An arginine on a strand of the target, a DUF4625 domain-containing protein from Bacteroidota, offers a binder both a positive charge and a long aliphatic stem. Nearby lie a second arginine, histidines, an isoleucine and a short polar loop. The binder is a nanobody, numbered sequentially along its chain, as is the target. All structures and effects on binding are computed, reflecting a model's assessment of the interface rather than any measurement.

Target sequence: MKKIAPFFLLLLANMYCSKNNGSSDDRVAPAITLSSPAQGQTFAGNQVVAITGTITDAEKIAEVHIHISNTDNGSLLVDIHRYPGTGNYALNETFTIPGNGTYRIQVIAKDNSANEGRTTVSISSN

Starting nanobody: QVKLEESGGGSVQTGGSLRLTCAASGRTSSIYYMGWFRQAPGKEREFVSGIDVYDGFTGYADSVKGRFTISRDNAKNTVDLQMNSLKPEDTAIYYCAAATDWGGLNSLEKYGYWGQGTQVTVSS

Computed backbone of the complex, before any changes:
């Protein structure tokens, strides 16, 4: 016995909502490239960690946030906000290791179109 | 604009297990973190566990680490707390919470949306 499916008029997500040729409301998030630290890098206690890299966006980078958390309990140790207003930004921040443990360094960049790029690196100290 | 509903609470003997579920609805795309807090009678509300919805980064209170596991199903907008090796001191009302602002996973003040709570009771 065959059932006739109800007429389903699905449409038509035409490309008009996303695929304008040459559209300026591009959904490309800022690109984040970390030069340091490396994923999994280990440090001595009290060592100063350099957080360096480059952030680029086809339009403008409105906000850059750097969050550093203790991975054991999720506590936020560092909360840095920057507001470049340019298409290219040189990331250059520091973090002093407070003790033994593992830490997550998260870099978040938002452009003027509300697109958001994120990158995360984990480091440790014994 | 975010609503949270907990389920899965109940009573269990020491050493038992329970699984709590929190379902989020409304403007769930604005959520950065989801977490569990608990409050025992006469105590302040305390952090239990949290999860960053973007990268799955988790945090746990020292008192539950190794016994509790938080997980998220992004497709269903749910967060689960698997509670193993339960002790009488885990007895509390457990609250699901959501944060729409950045902060520490364990920062109570960053969580602006709360469920009504579910009772967990662990008997000797």

At the outset, the binder's Asp52 and Asp55 form salt bridges with the target's Arg104. Binder Phe57 lies against that arginine and the neighboring loop, while binder Tyr54 and Trp102 meet the target's Arg118. Each trial modifies the parent sequence, meaning the best design so far, and is compared with it.

## Trial 1: Position 104

Arginine in place of the binder's Gly104 is strongly disfavored by the calculation. This CDR3 glycine only grazes target Gly74 and Leu76, and the variant cannot be placed reliably on the target. A long cation may lack room here, or the loop may need glycine's flexibility.

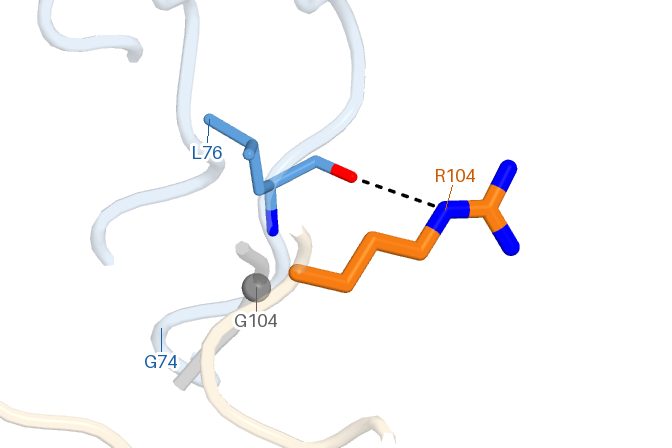
Arginine in place of binder Gly104 near target Gly74 and Leu76, with the old side chain gray, the new one orange and target residues blue. These views use one predicted model apiece and draw its polar contacts as dashes; the description keeps to bonds found in a majority of the models.

## Trial 2: Positions 32, 52 and 102

Glutamate in place of Tyr32, glutamine in place of Asp52 and tyrosine in place of Trp102 together make predicted binding much stronger. In CDR1, Glu32 turns a marginal contact into a salt bridge with target Arg118, despite the nearby negative charge of target Glu116. In CDR2, Gln52 gives up a salt bridge but still rests on target Arg104.

In CDR3, Tyr102 keeps tryptophan's contacts with target His67 and Ile108, trades Arg118 for His65 and Lys110, and hydrogen-bonds to Lys110 and Glu116. A ring tipped with a hydroxyl plausibly suits this partly nonpolar, partly charged patch. The individual contributions are unresolved, and all three changes enter the parent sequence.

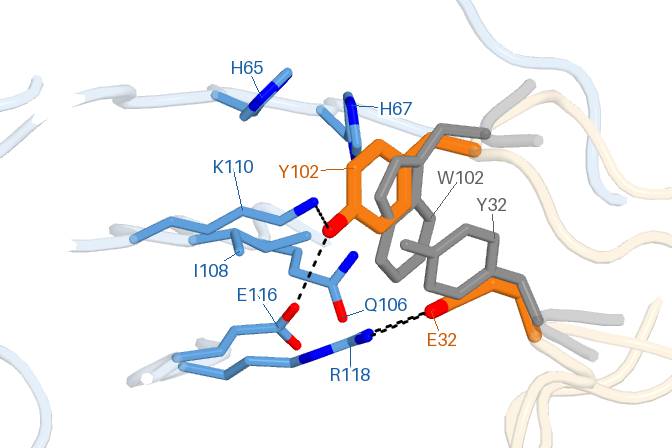
Tyrosine in place of Trp102 and glutamate in place of Tyr32, with target His65, His67, Ile108, Lys110, Glu116 and Arg118.

## Trial 3: Positions 54, 59 and 102

Asparagine in place of Tyr54, alanine in place of Gly59 and isoleucine in place of Tyr102 are computed to be unfavorable as a set. Asn54 hydrogen-bonds to target Arg118 but lacks the ring that covered Arg118 and Thr120. Ala59 reaches target Asn73, while Ile102 retains only target His67 and Ile108. Lost aromatic surface may outweigh the additions.

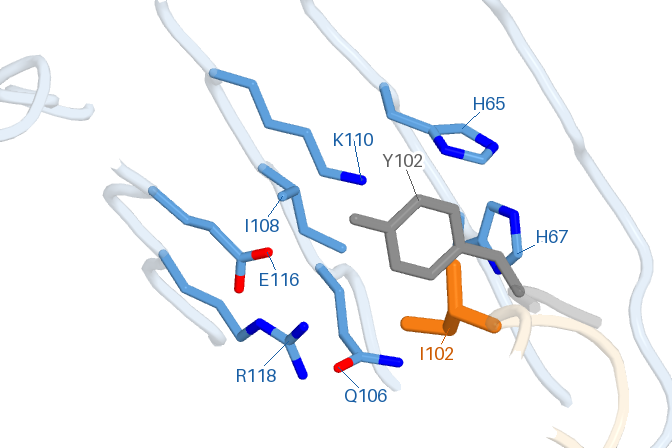
Isoleucine in place of Tyr102, with target His65, His67, Ile108, Lys110 and Glu116.

## Trial 4: Positions 54, 59 and 103

With phenylalanine in place of Tyr54, leucine in place of Gly59 and serine in place of Gly103, predicted binding is much weaker. Phe54 stays on target Arg118 without the backbone hydrogen bond, and Ser103, like glycine, hardly reaches target Leu76. Leu59 presses on target Asn73. As in the Ala59 variant, binder Phe57 loses target Ser69 and Gly74, and binder Tyr60 loses its backbone bond to target Asp72, suggesting that a side chain at 59 pushes the loop away.

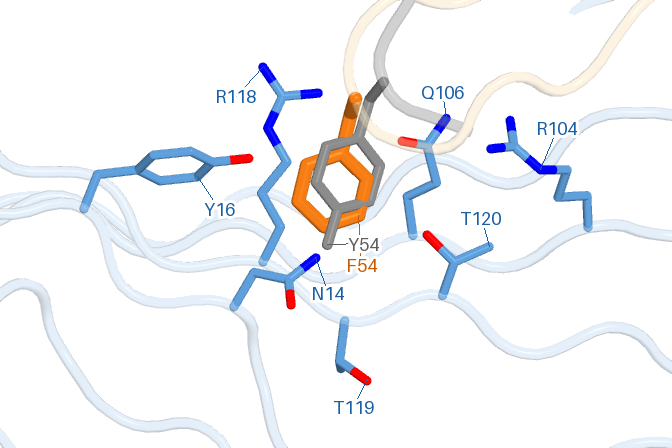
Phenylalanine in place of Tyr54, with target Arg104, Gln106, Arg118 and Thr120.

## Trial 5: Positions 52, 59 and 103

The calculation heavily disfavors methionine in place of Gln52, glutamate in place of Gly59 and threonine in place of Gly103. No dependable binding arrangement emerges, so explanations are tentative. Methionine removes a polar group beside target Arg104, glutamate brings bulk and like charge toward target Asp72, and threonine may constrain CDR3.

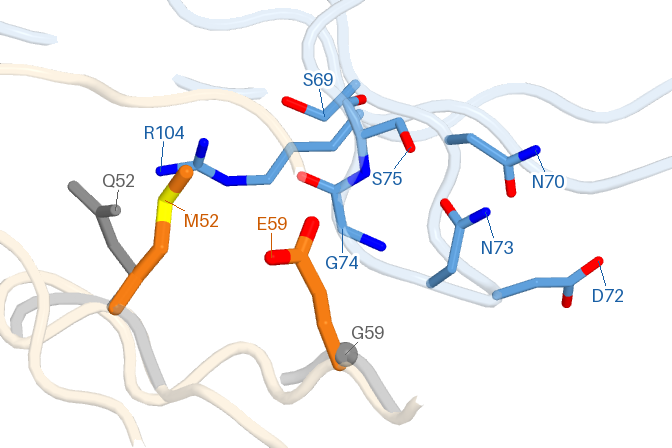
Glutamate in place of Gly59 and methionine in place of Gln52, laid onto the earlier design's pose, with target Asp72, Asn73, Gly74 and Arg104.

## Trial 6: Position 103

Serine in place of Gly103, on its own, is predicted to be tolerated, with essentially no change. Either residue just brushes target Leu76. Binder Gln52 gains hydrogen bonds to target Arg104 and Gln106, while binder Tyr54 loses its bond to the Arg118 backbone and its contact with Thr120, shifts that may cancel. The parent sequence keeps glycine.

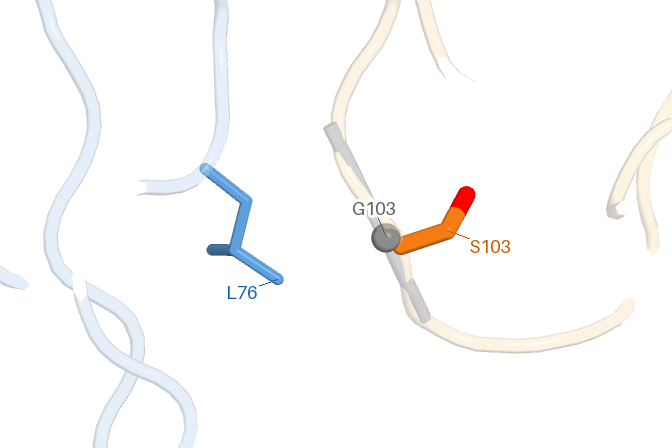
Serine in place of Gly103, beside target Leu76.

## Trial 7: Positions 57 and 102

Leucine in place of Phe57 with phenylalanine in place of Tyr102 is predicted to be severely damaging. Leu57 keeps target Thr71 and Arg104 but misses Ser69 and Gly74. Phe102 lies on target His67, Ile108 and Arg118, and without a hydroxyl it no longer hydrogen-bonds to Lys110 or Glu116. Either loss could account for the outcome.

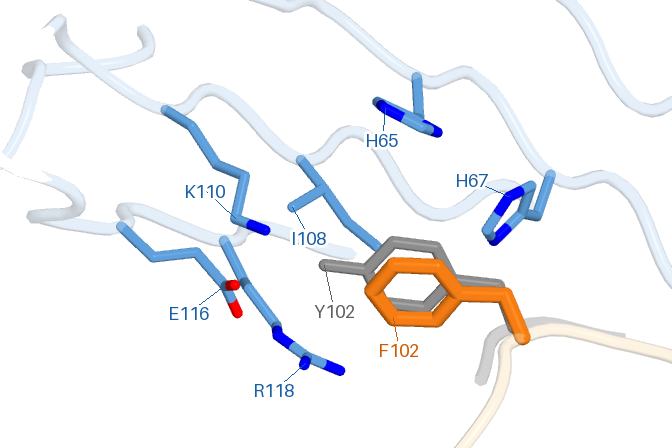
Phenylalanine in place of Tyr102, with target His67, Ile108, Lys110, Glu116 and Arg118.

## Trial 8: Positions 103 and 106

Serine in place of Gly103 with methionine in place of Asn106 is favored by the calculation. Met106, in CDR3, exchanges a hydrogen bond to target Ser75 for contact along Gly74 and Ser75, where a flexible nonpolar chain can plausibly settle. Ser103 remains peripheral, and binder Tyr60 moves its backbone bond from target Asp72 to Asn73. Since serine alone is neutral, methionine or the pairing probably supplies the gain. Both are carried forward.

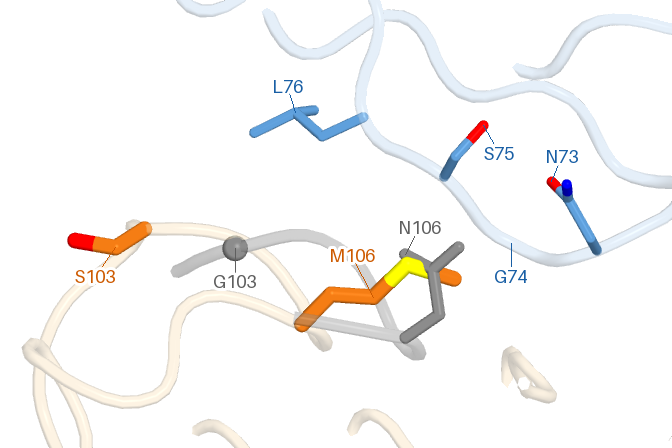
Methionine in place of Asn106 and serine in place of Gly103, with target Asn73, Gly74, Ser75 and Leu76.

## Trial 9: Position 29

Glycine in place of Ser29 leaves predicted binding about the same. Neither residue at this CDR1 position makes lasting contact with the target, which probably explains the indifference. Serine stays.

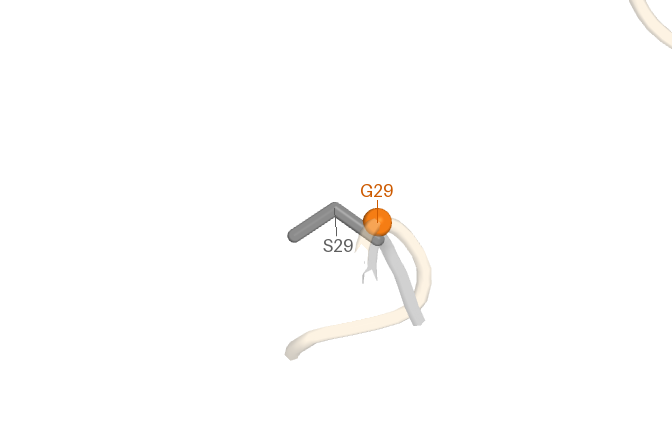
Glycine in place of Ser29, with no target residue close enough to be drawn.

## Trial 10: Position 33

Asparagine in place of Tyr33 is predicted to be advantageous. The tyrosine only skims target His67, and the asparagine has no persistent target contact, so the benefit appears indirect. Binder Tyr102 loses a backbone hydrogen bond to His67 but settles against target Glu116 and Arg118, while binder Met106 reaches target Asn73. Removing a bulky CDR1 ring may let CDR3 seat differently. Asn33 joins the parent sequence.

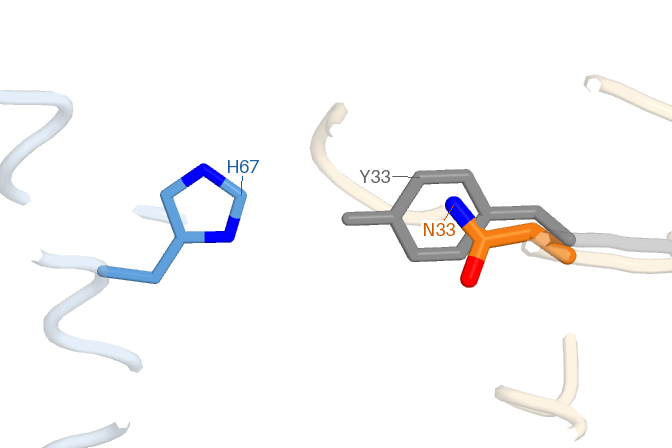
Asparagine in place of Tyr33, near target His67.

## Trial 11: Position 54

Tryptophan in place of Tyr54 is computed to be highly unfavorable. The larger ring keeps target Arg118 and adds Thr120, and binder Leu105 gains a backbone bond to target Gly74. However, the binder's framework loses Tyr60's backbone bond to target Asn73 and Lys65's salt bridge with target Asp72, and binder Tyr102 shifts from His65 toward His67. Extra bulk at one edge seems to disturb contacts across the interface.

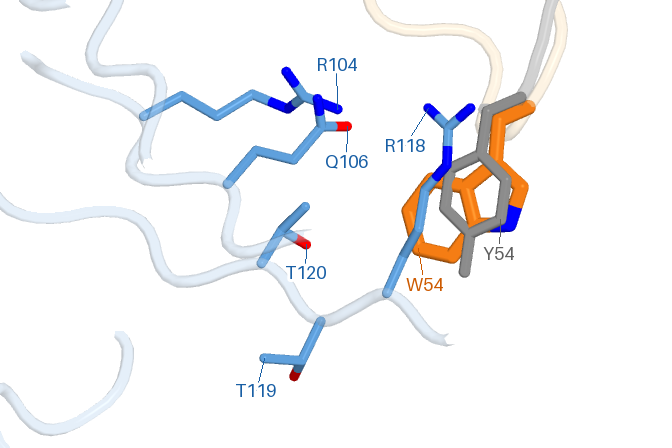
Tryptophan in place of Tyr54, with target Arg118, Thr119 and Thr120.

## Trial 12: Positions 54, 102 and 105

Predicted binding is far weaker with asparagine in place of Tyr54, histidine in place of Tyr102 and isoleucine in place of Leu105. Asn54 scarcely reaches target Arg118. His102 preserves the hydrogen bond to target Glu116 and contact with His65 and Ile108, but no longer lies against Lys110, Glu116 or Arg118. Ile105, like leucine, only grazes target Gly74. The two smaller side chains probably leave Arg118 poorly covered.

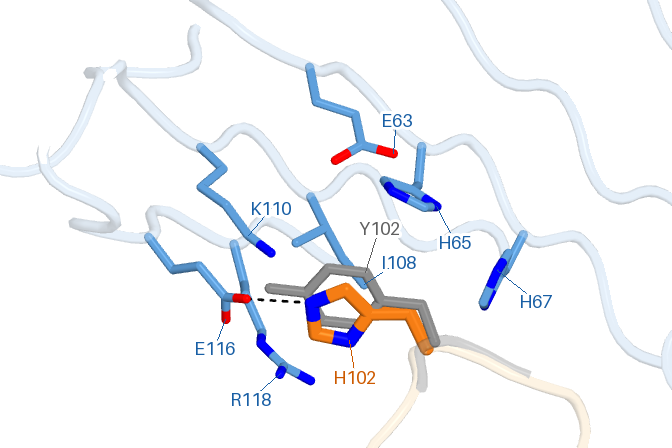
Histidine in place of Tyr102, with target His65, Ile108, Lys110, Glu116 and Arg118.

## Trial 13: Positions 57 and 105

Leucine in place of Phe57 and valine in place of Leu105 are strongly disfavored by the calculation. Leu57 again misses target Ser69, while Val105 draws close to target Gly74 and forms a backbone bond. The binder shifts, gaining hydrogen bonds through Tyr54 and Asp55 but losing those of Gln52 and Tyr60. Both Leu57 variants fare badly, hinting that a flat ring fits best here, though neither isolates the change.

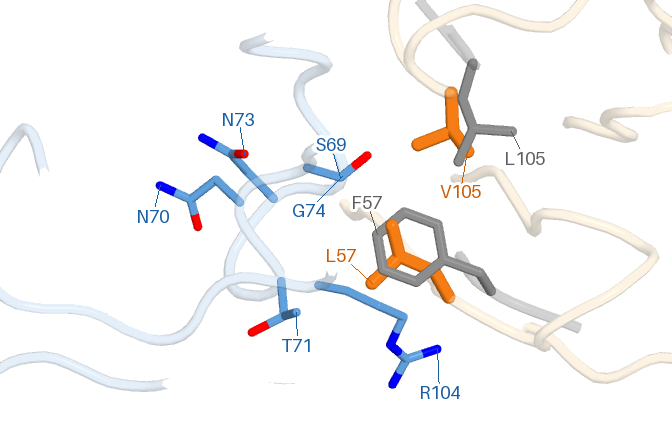
Leucine in place of Phe57 and valine in place of Leu105, with target Ser69, Thr71, Gly74 and Arg104.

## Trial 14: Positions 54, 57 and 102

Histidine in place of Tyr54, aspartate in place of Phe57 and valine in place of Tyr102 are predicted to be very damaging. The model finds no convincing complex. Shrinking the rings that rest on the target's Arg118, Arg104 and Ile108 all at once presumably removes too much contact surface.

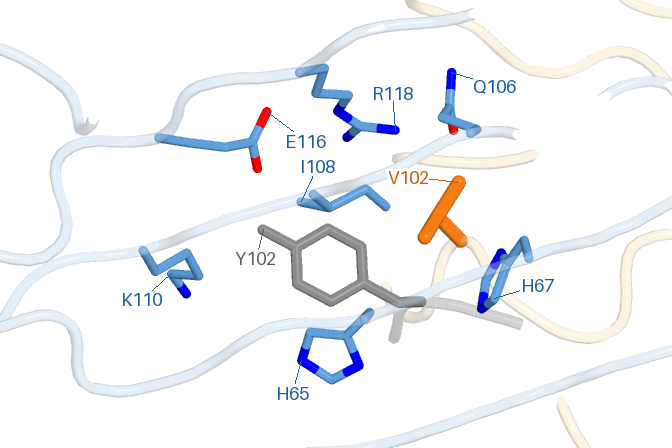
Valine in place of Tyr102, laid onto the earlier design's pose, with target His65, Ile108, Lys110, Glu116 and Arg118.

## Trial 15: Position 52

Glutamate in place of Gln52 makes predicted binding much weaker. A salt bridge with target Arg104 replaces hydrogen bonds to Arg104 and Gln106, and binder Lys65 loses its salt bridge with target Asp72. Binder Asp55 already pairs with Arg104, so a second acid may add little while costing more to strip of water. A neutral amide can also donate hydrogen bonds, which a carboxylate cannot.

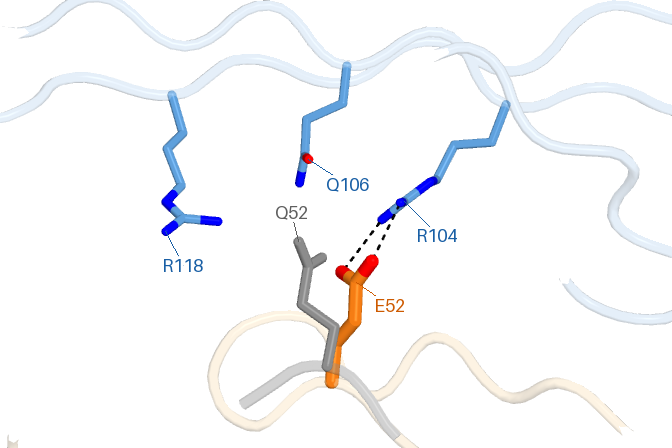
Glutamate in place of Gln52, with target Arg104, Gln106 and Arg118.

## Trial 16: Positions 55, 59 and 103

Glutamine in place of Asp55, glutamate in place of Gly59 and arginine in place of Ser103 are computed to be deeply unfavorable. The variant has no trustworthy placement. It removes the charge paired with target Arg104 and enlarges small residues facing target Asn73 and Leu76, any of which could be responsible.

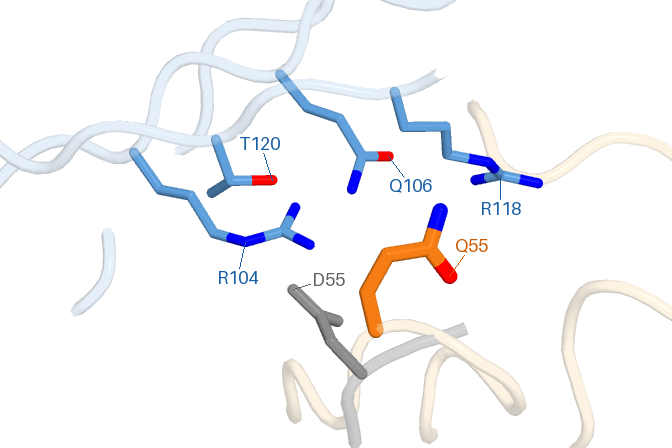
Glutamine in place of Asp55, laid onto the earlier design's pose, with target Arg104, Gln106, Arg118 and Thr120.

## Trial 17: Positions 102 and 103

The calculation strongly disfavors lysine in place of Tyr102 with leucine in place of Ser103. Lys102 forms a salt bridge with target Glu116, but leaves His65 and Lys110 and brings positive charge close to Arg118. Leu103 makes fuller contact with target His67 and Leu76, while binder Gln52 loses its bond to target Gln106. Repulsion and the missing ring may outweigh the new contacts.

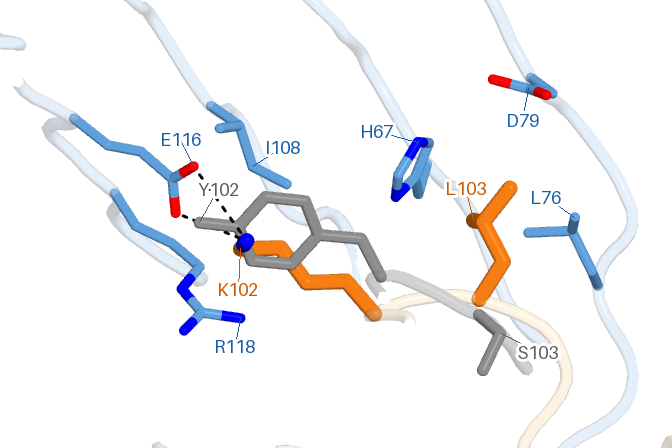
Lysine in place of Tyr102 and leucine in place of Ser103, with the old binder laid onto the new pose and target His67, Leu76, Ile108, Glu116 and Arg118.

## What the target asks of a binder

The best design comes from trial 10 and carries Glu32, Asn33, Gln52, Tyr102, Ser103 and Met106. Its interface is modelled with confidence, and its predicted binding is far stronger than that of the starting nanobody.

Final nanobody: QVKLEESGGGSVQTGGSLRLTCAASGRTSSIENMGWFRQAPGKEREFVSGIQVYDGFTGYADSVKGRFTISRDNAKNTVDLQMNSLKPEDTAIYYCAAATDYSGLMSLEKYGYWGQGTQVTVSS

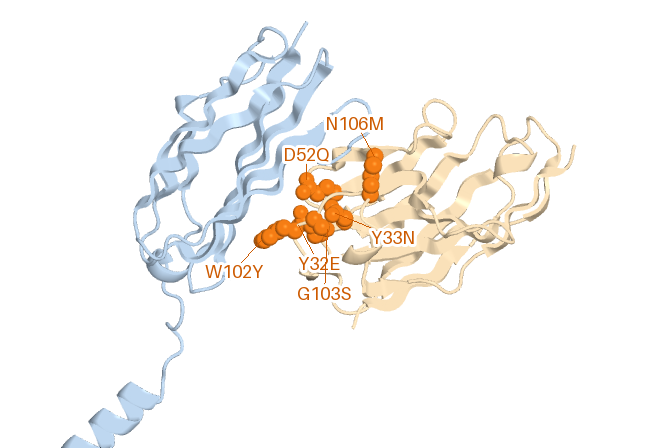
The final complex, with the target pale blue, the binder pale orange and side chains that differ from the start as orange spheres.

The predictions favor giving each target arginine an acid and aromatic cover: binder Asp55 and Phe57 for Arg104, and binder Glu32 and Tyr54 for Arg118. Binder position 52 prefers a neutral amide linking target Arg104 and Gln106. Position 102 appears best served by tyrosine, with its ring on target Ile108 and its hydroxyl available to Glu116. Along the target's loop, the favored design holds Asp72 and Asn73 through framework Lys65 and Tyr60 and lays Met106 against Asn73 and Ser75.

The calculations also favor asparagine over tyrosine at binder position 33, glycine at 59 and 104, and a small residue at 103. They argue against tryptophan at 54, glutamate at 52 and replacing the rings at 57 and 102, although the evidence for 55, 57, 59 and 102, and against bulk at 103, comes only from combined changes. An added salt bridge or contact is not enough if the surrounding interface loosens.